# Reading a minibinder interface on proteasome assembly chaperone 3

The surface this binder covers is a stretch of largely hydrophobic β-strands, bordered by loops rich in polar and charged side chains. It belongs to proteasome assembly chaperone 3 from the Asgard group, and the binder is a three-helix minibinder of 81 residues.

Target sequence: MDAKNINDFDVETKTGSLRVRVMYLENGLIILLSDSSEFRLGNTAVSIPEGRGRNEPASTTLFSKAMDSTLARTLAERISSWTEKSCILVVSVKDFDRASTMGVMRALKQHLQQE

Starting binder: SEEELEEKVERLQEKIEKIAGRKEDRAAEAASEAVIDFFRFLDGLGEDAVLSEEDLEKLEEKAEKFLRFIDRVEEAIEEEQ

Predicted starting complex, target first:
């Protein structure tokens, strides 16, 4: 049940299914990850893509613990790099680990680059 | 925490004043408000809040304004070259 600027899909991981919502804005993306039936606030990362004066993405986090913030920032930076858009990524996934991050990264890359 | 959030807001405000705000007071003021509004919205919801349909609509609206500010900062940085 997708609105015109919203796409939802699932990613299968070892610990279960993750729900993904991609919301397209005029000037960027909001991406929500949830391990439950509802989207919730969680670790939130904001990233911007490489600029002409920068050769790497920039990012920061909100509501994050040190360990979880690294994975969310990394994912957000990759998304910004692929899409050349700023990204707000909200991760509400218990035990969000490296394996889950890589699985989500792969699925998002396919989704965002084939659209 | 609220203290951590205030630090991030203060740092962004300083960047706004250095990069954009001195030349275009109205534009800088609007950008500041968008950043504060976005962070205040997230803080008001809480760390584990369920995002209702209404919350998602507000998130979309506030995010667009916030990201417009980010675009302006990036443009200012590029022009400084």
């Amino acid at each position: 049940m997708d609105a015109k600027n919203i796409n939802d899909f699932d990613v299968e991981t070892k610990t279960g299914s993750l729900r993904v919502r991609v919301m397209y804005l005029e000037n960027g993306l909001i991406i929500l990850l949830s391990d439950s039936s509802e989207f919730r606030l969680g670790n939130t990362a904001v990233s911007i893509p490489e600029g002409r004066g920068r050769n790497e993405p920039a990012s920061t986090t909100l509501f994050s613990k040190a360990m979880d913030s690294t994975l969310a920032r990394t994912l957000a930076e990759r998304i910004s790099s692929w899409t050349e858009k700023s990204c707000i990524l909200v991760v509400s996934v218990k035990d969000f680990d490296r394996a889950s991050t890589m699985g989500v990264m792969r699925a998002l890359k396919q989704h965002l680059q084939q659209e | 925490s609220e203290e951590e959030l205030e630090e991030k807001v203060e740092r962004l405000q300083e960047k706004i004043e250095k990069i954009a705000g001195r030349k275009e007071d109205r534009a800088a003021e609007a950008a500041s408000e968008a950043v504060i509004d976005f962070f205040r919205f997230l803080d008001g919801l809480g760390e584990d809040a369920v995002l209702s349909e209404e919350d998602l609509e507000k998130l979309e609206e506030k995010a667009e304004k916030f990201l417009r500010f980010i675009d302006r900062v990036e443009e200012a940085i590029e022009e400084e070259q």

Nothing here is measured at the bench: every structure and outcome comes from a computed prediction. Each design adds a pair of edits to the baseline, meaning the best design so far, and is compared with it. Edited residues always belong to the binder.

## Helices 2 and 3 and the loop between them

Design 1 makes p.Phe39Ile and p.Glu64Phe. In helix 2, Phe39 rests on target Leu62; in helix 3, Glu64 lies against target Leu25 and makes a backbone hydrogen bond to Asn27. Relative to the baseline, the pair makes the predicted interaction stronger, and both edits carry forward. Phe64 keeps the hydrogen bond and leans on Asn27. Ile39 has no steady contact, but binder Phe38 and Phe66 now reach Leu62. Removing a charge beside Leu25 may help, though neither edit is tested alone.

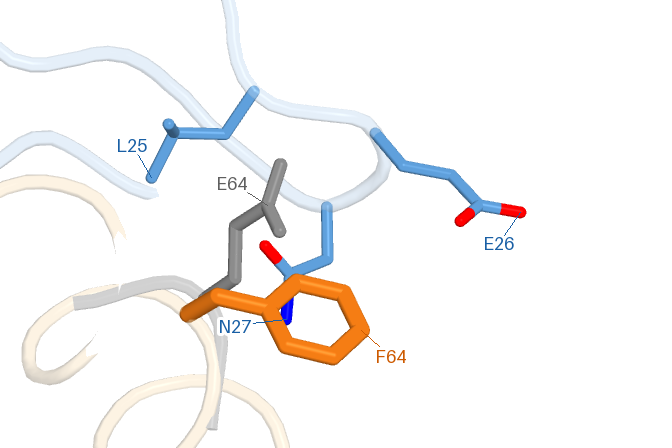
The p.Glu64Phe site with target Leu25, Glu26 and Asn27, showing the old side chain in gray, the new in orange and the target's residues in blue. In every panel, a dashed line is a polar contact in that particular model; the description keeps to bonds found in a majority of the models.

Design 2 puts p.Leu56Trp and p.Glu60Trp into helix 3. Leu56 only grazes target Arg21, Met23 and Leu32, while Glu60 hydrogen-bonds to Asn5 and covers Met23 and Leu25. In a word, the prediction is worse, and by a wide margin. The binder cannot be placed reliably on the target. Two bulky indoles a turn apart may overcrowd this face, and Glu60's carboxylate is gone too.

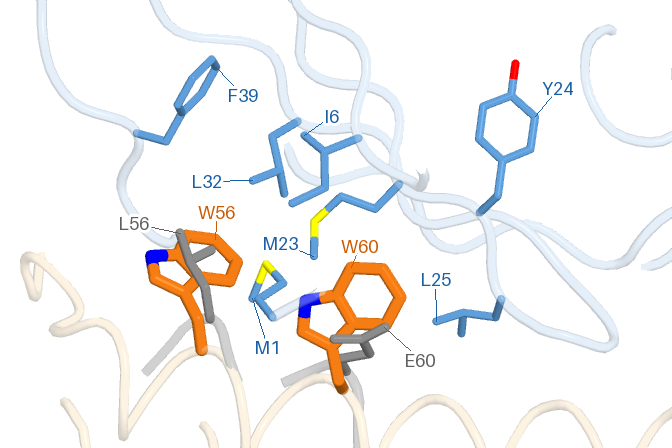
The p.Leu56Trp and p.Glu60Trp sites with target Met23, Leu25, Leu32 and Phe39.

Design 3 combines p.Phe38Ser and p.Ala49Val. Phe38, in helix 2, sits on target Leu62 and Ile88, and Ala49, in the following loop, shares a main-chain hydrogen bond with target Leu41. Benchmarked against the baseline, this variant ranks far lower for predicted binding. Its position on the target is uncertain. Serine cannot cover a greasy patch as a phenyl ring does, a plausible cause, although a β-branched valine might also strain the loop.

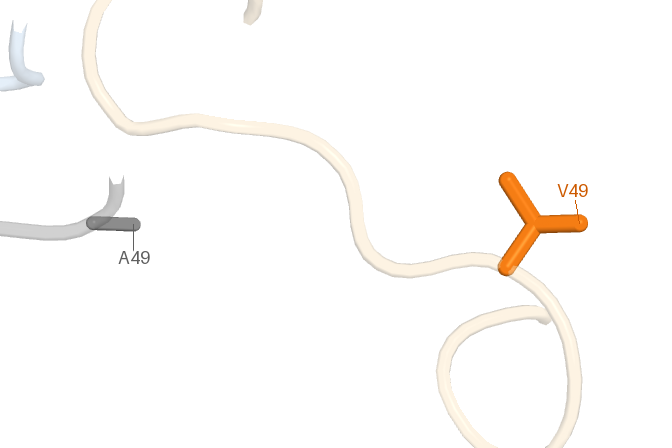
The p.Ala49Val site, overlaid on the baseline's pose, with no target residue near enough to draw.

Design 4 tries p.Leu56Phe and p.Leu59Ile. Leu56 skims target Arg21, Met23 and Leu32, and Leu59 lies on Ile30. Given these edits, the binder will likely bind much as before, so the baseline stays. Phe56 settles onto the residues leucine skimmed and onto target Phe39, while Ile59 nearly loses Ile30. A gain and a loss may be cancelling.

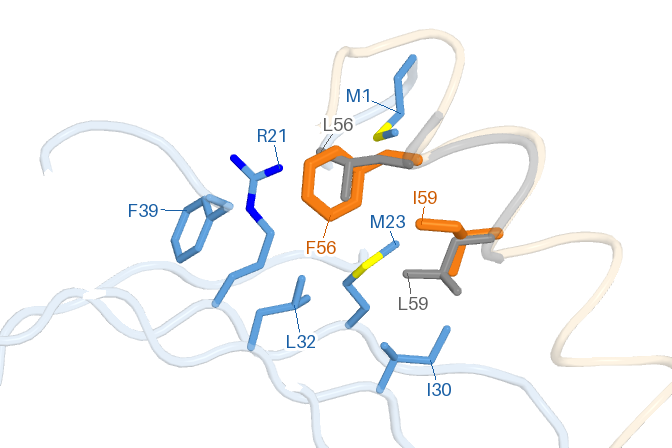
The p.Leu56Phe and p.Leu59Ile sites with target Arg21, Met23, Ile30, Leu32 and Phe39.

Design 5 brings p.Leu51Phe and p.Ala63Ile. Loop residue Leu51 pairs its backbone with target Phe39 and rests against Phe39 and Arg40; Ala63, in helix 3, meets target Ile30. Where these edits are made, predicted affinity falls steeply. No dependable bound arrangement emerges. Both edits add volume at existing contacts, so either could prop the surfaces apart.

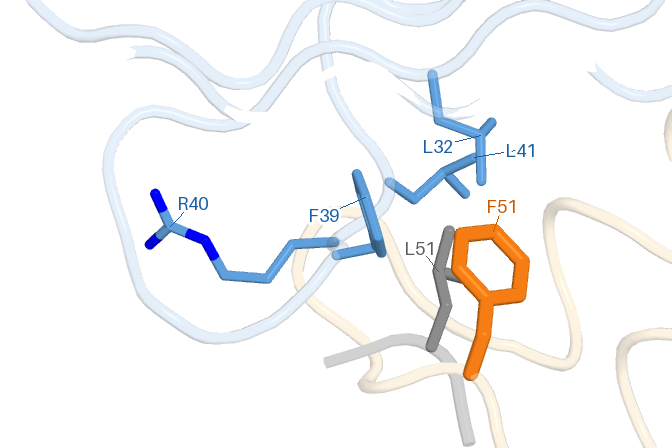
The p.Leu51Phe site with target Leu32, Phe39, Arg40 and Leu41.

## Along helix 3

Design 6 pairs p.Leu56Arg with p.Leu67Ile. Leu56 lies just within reach of target Arg21, Met23 and Leu32, and Leu67 touches Ser86 and Ile88. Relative to the baseline, the modelled interaction is much weaker. The complex is too uncertain for its contacts to be read. Arginine would put a positive charge near Arg21 and its hydrophobic neighbours, while isoleucine's early branch may fit poorly at position 67.

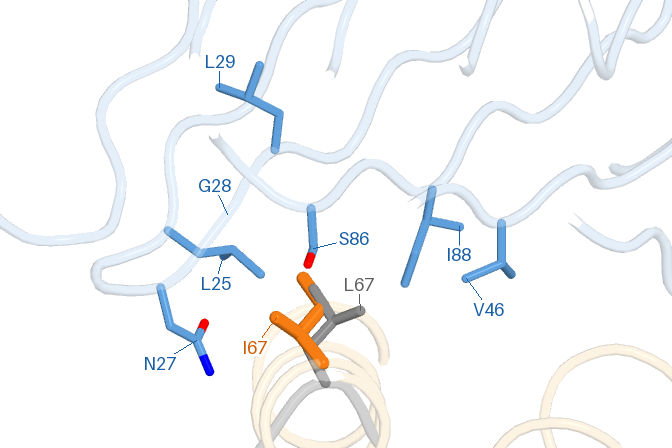
The p.Leu67Ile site with target Leu25, Asn27, Gly28, Ser86 and Ile88.

Design 7 makes p.Phe64Tyr and p.Ile70Leu. Phe64 leans on target Asn27 and makes a backbone hydrogen bond to it, while Ile70 merely brushes Ile48. The one-word summary of this prediction is neutral, and neither edit is kept. Tyr64 reproduces the phenylalanine's contacts, and Leu70 only skims target Val46 and Ile48. Such conservative swaps apparently offer the target little that is new.

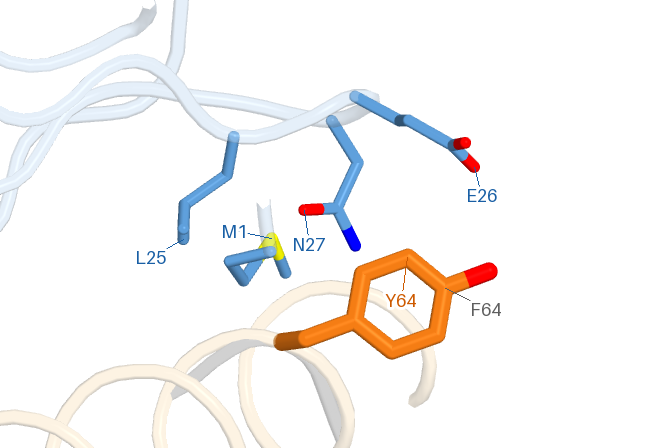
The p.Phe64Tyr site with target Leu25, Glu26 and Asn27.

Design 8 introduces p.Leu67His and p.Glu74Asp. Leu67 contacts target Ser86 and Ile88; Glu74 lies along Ile48 and Arg52 and forms a salt bridge with Arg54. Against the baseline, this variant ranks far lower for predicted binding. Yet His67 adds contacts with target Asn27, Gly28 and Cys87, and hydrogen-bonds to Ser86 and the Leu29 backbone. Asp74 keeps only the salt bridge, and binder Glu60 loses its bond to Asn5. The contacts do not readily explain so large a drop; burying a polar imidazole may cost more than its bonds repay.

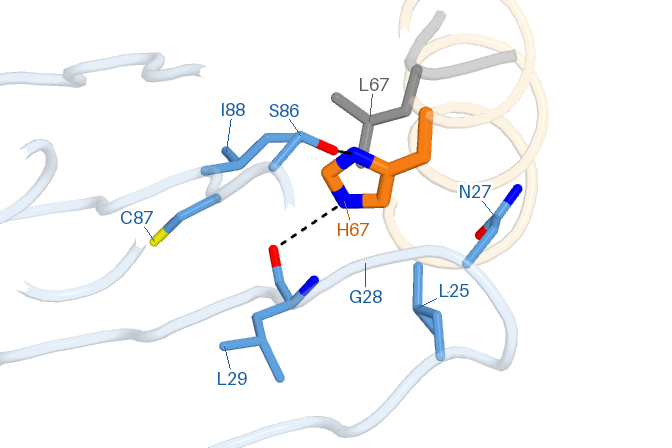
The p.Leu67His site with target Asn27, Gly28, Leu29, Ser86, Cys87 and Ile88.

## Around target Leu41

Design 9 carries p.Leu42Lys and p.Glu75Ser. Leu42, in helix 2, covers target Leu62 and Phe63, whereas Glu75, in helix 3, hardly reaches Arg52. With these edits, the binder is expected to bind far worse. The prediction finds no trustworthy placement for it. Lysine is the likelier cause, since a charge pressed against hydrophobic side chains must give up water with little in return.

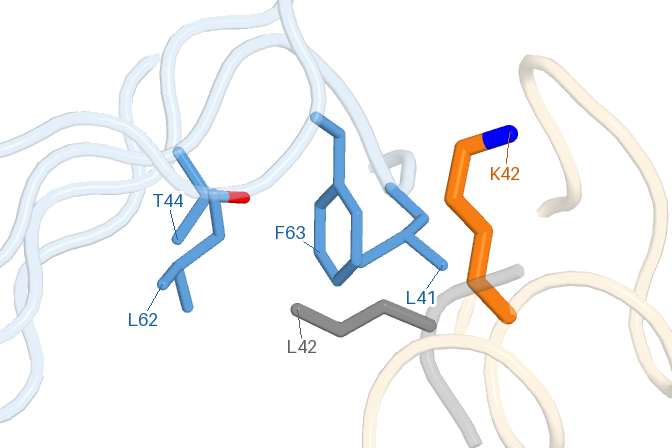
The p.Leu42Lys site with target Leu41, Thr44, Leu62 and Phe63.

Design 10 makes p.Asp48Trp and p.Glu53Asp. In the loop, Asp48 makes backbone hydrogen bonds with target Arg40 and Leu41; Glu53, in helix 3, grazes Arg21. Where these edits are made, predicted affinity drops, and the baseline stands. Trp48 touches target Ser92 but gives up the hydrogen bonds, and Asp53 has no steady partner. The large ring may pull the loop away from its backbone pairing.

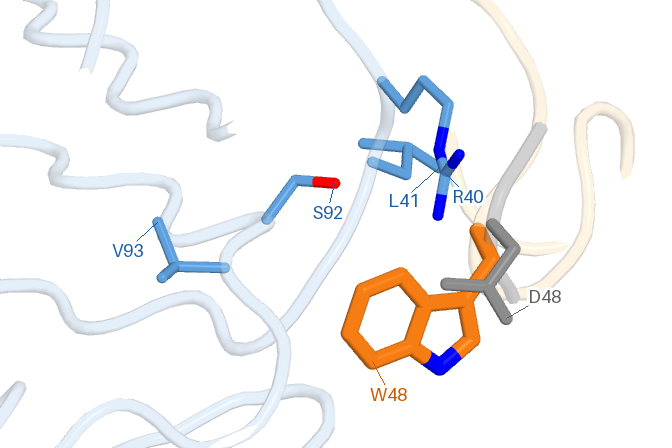
The p.Asp48Trp site with target Arg40, Leu41, Ser92 and Val93.

## Helix 1, helix 3 and the rim of the site

Design 11 joins p.Lys15Trp to p.Glu74Leu. Lys15, in helix 1, has no steady target contact, while Glu74 touches target Ile48 and Arg52 and salt-bridges to Arg54. Relative to the baseline, the predicted interaction is stronger, and this design becomes the new baseline. Trp15 spreads over target Val46, Ala58, Ser59 and Thr60 and hydrogen-bonds to the Ser59 backbone. Leu74 rests on Arg52, binder Ile19 reaches Ile48, and binder Glu78 gains a salt bridge with Arg52. The indole plausibly matters, offering both a broad face and a hydrogen-bond donor, but the pair shares the credit.

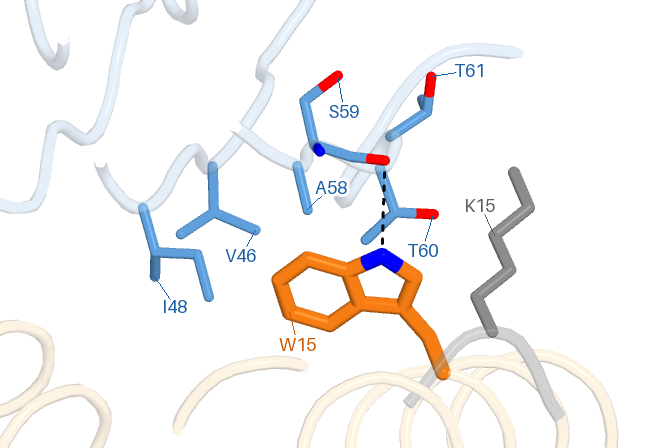
The p.Lys15Trp site with target Val46, Ile48, Ala58, Ser59 and Thr60.

Design 12 tries p.Asp48Gly and p.Leu67Phe. In the new baseline, Asp48 only brushes target Arg40 and Leu41, and Leu67 meets Asn27, Ser86 and Ile88. In a word, the predicted effect is neutral, so the edits are left behind. Gly48 restores the backbone bonds to Arg40 and Leu41, and Phe67 extends to target Leu25, Gly28, Leu29 and Cys87. Binder Glu60 loses its bond to Asn5, which may offset these gains.

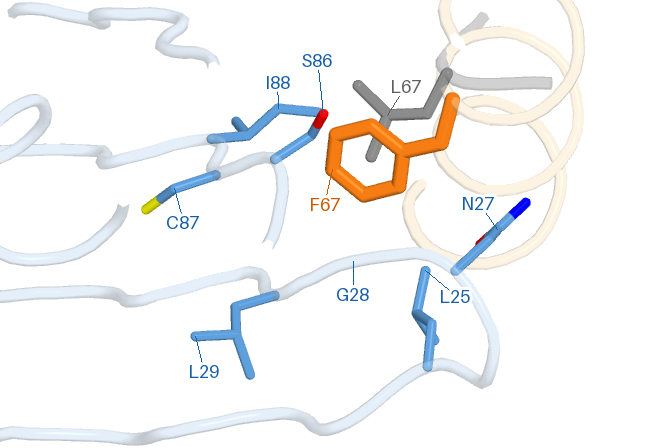
The p.Leu67Phe site with target Leu25, Asn27, Gly28, Leu29, Ser86, Cys87 and Ile88.

Design 13 places p.Phe66Arg and p.Glu78Lys in helix 3. Phe66 lies on target Val46, and Glu78 sits against Arg52 in a salt bridge. Benchmarked against the baseline, the variant ranks far lower for computed binding. Its docking is unresolved. Either edit could be responsible: one brings charge to a hydrophobic contact, and the other turns attraction to Arg52 into likely repulsion.

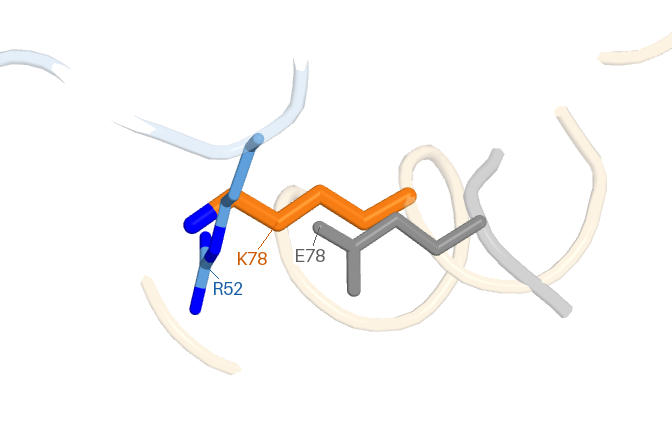
The p.Glu78Lys site, overlaid on the baseline's pose, with target Arg52.

Design 14 combines p.Lys8Arg with p.Leu67Phe. Lys8, in helix 1, has no consistent partner in this baseline, and Leu67 touches target Asn27, Ser86 and Ile88. Given this pair, the binder will likely bind no differently, and the baseline holds. Arg8 reaches target Phe63, and Phe67 again broadens its footprint while the bond from binder Glu60 to Asn5 disappears. Position 67 seems to tolerate the ring without clear benefit.

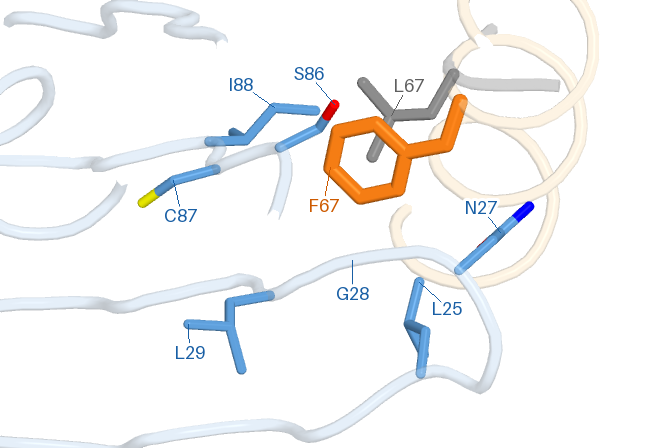
The p.Leu67Phe site with target Leu25, Asn27, Gly28, Ser86 and Ile88.

Design 15 makes p.Asp48Gly and p.Glu75Asp. Asp48 is in marginal contact with target Arg40 and Leu41, as Glu75 is with Arg52. With these edits, predicted affinity is preserved, and the baseline is unchanged. Gly48 again makes its backbone bonds, and Asp75 forms a salt bridge with Arg52 as binder Glu78 loses its own. The arginine appears simply to swap partners.

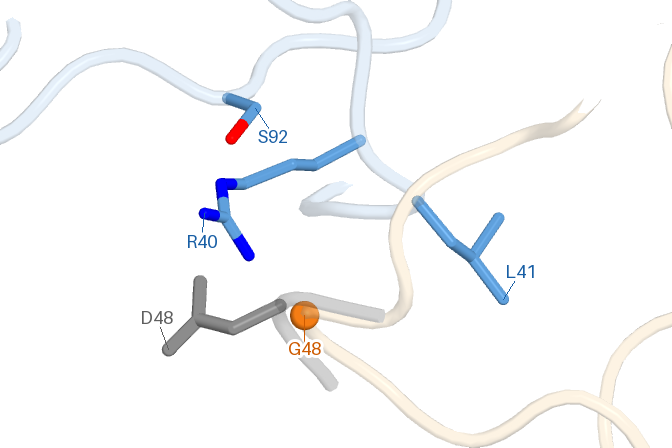
The p.Asp48Gly site with target Arg40, Leu41 and Ser92.

Design 16 puts p.Trp15Tyr and p.Ile19Asp into helix 1. Trp15 covers target Val46 and Ala58 through Thr60, bonding to the Ser59 backbone, and Ile19 rests on Ile48. Relative to the baseline, the modelled interaction is weaker, so neither edit is kept. Tyr15 only skims Ala58 and Ser59, Asp19 hardly reaches target Arg54, and binder Leu12 and Ile39 lose Leu62. Helix 1 probably loses hydrophobic grip, which a new salt bridge from binder Asp48 to target Lys65 does not make up.

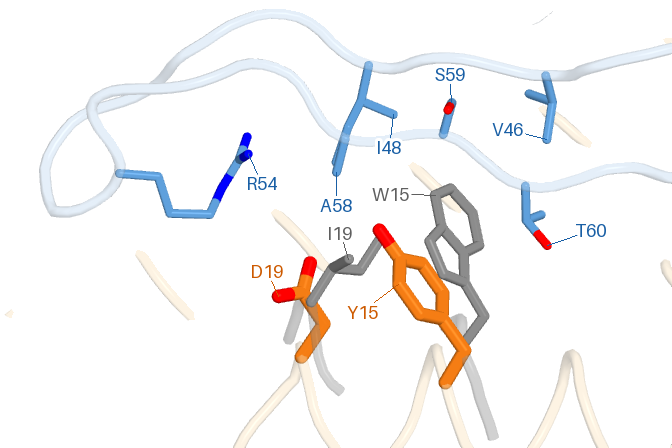
The p.Trp15Tyr and p.Ile19Asp sites with target Val46, Ile48, Arg54, Ala58, Ser59 and Thr60.

## The interface as a whole

The best design overall is design 11, carrying p.Lys15Trp, p.Phe39Ile, p.Glu64Phe and p.Glu74Leu. Its predicted binding is far better than the starting binder's, and its interface is modelled with confidence.

Final binder: SEEELEEKVERLQEWIEKIAGRKEDRAAEAASEAVIDFIRFLDGLGEDAVLSEEDLEKLEEKAFKFLRFIDRVLEAIEEEQ

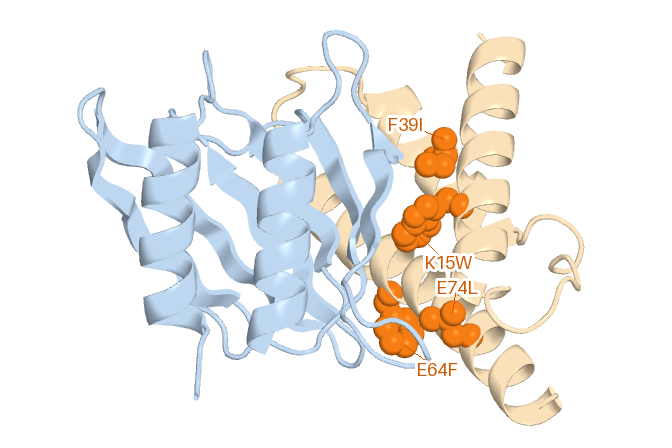
The whole final complex, with the target in pale blue, the binder in pale orange and the side chains that differ from the start as orange spheres.

Because edits come in pairs, preferences at single positions remain inferences. The predictions favor a hydrophobic centre: binder Phe38, Ile39 and Leu42 over target Leu62, Phe63 and Ile88, Phe66 on Val46, and Leu59 and a small Ala63 on Ile30. In helix 1, they favor tryptophan at position 15 beside target Ser59 and a nonpolar residue at 19 against Ile48. Position 64 accepts phenylalanine or tyrosine, and 56 and 67 accept leucine or phenylalanine.

At the rim, the favored binder keeps the backbone bonds from Ala49 and Leu51 to target Leu41 and Phe39, with Glu60 near Asn5, and Leu74 and an acidic side chain beside Arg52. The predictions argue against charged or polar residues on the hydrophobic centre, positive charge facing the target's arginines, and extra bulk at binder positions 48, 51, 60 and 63.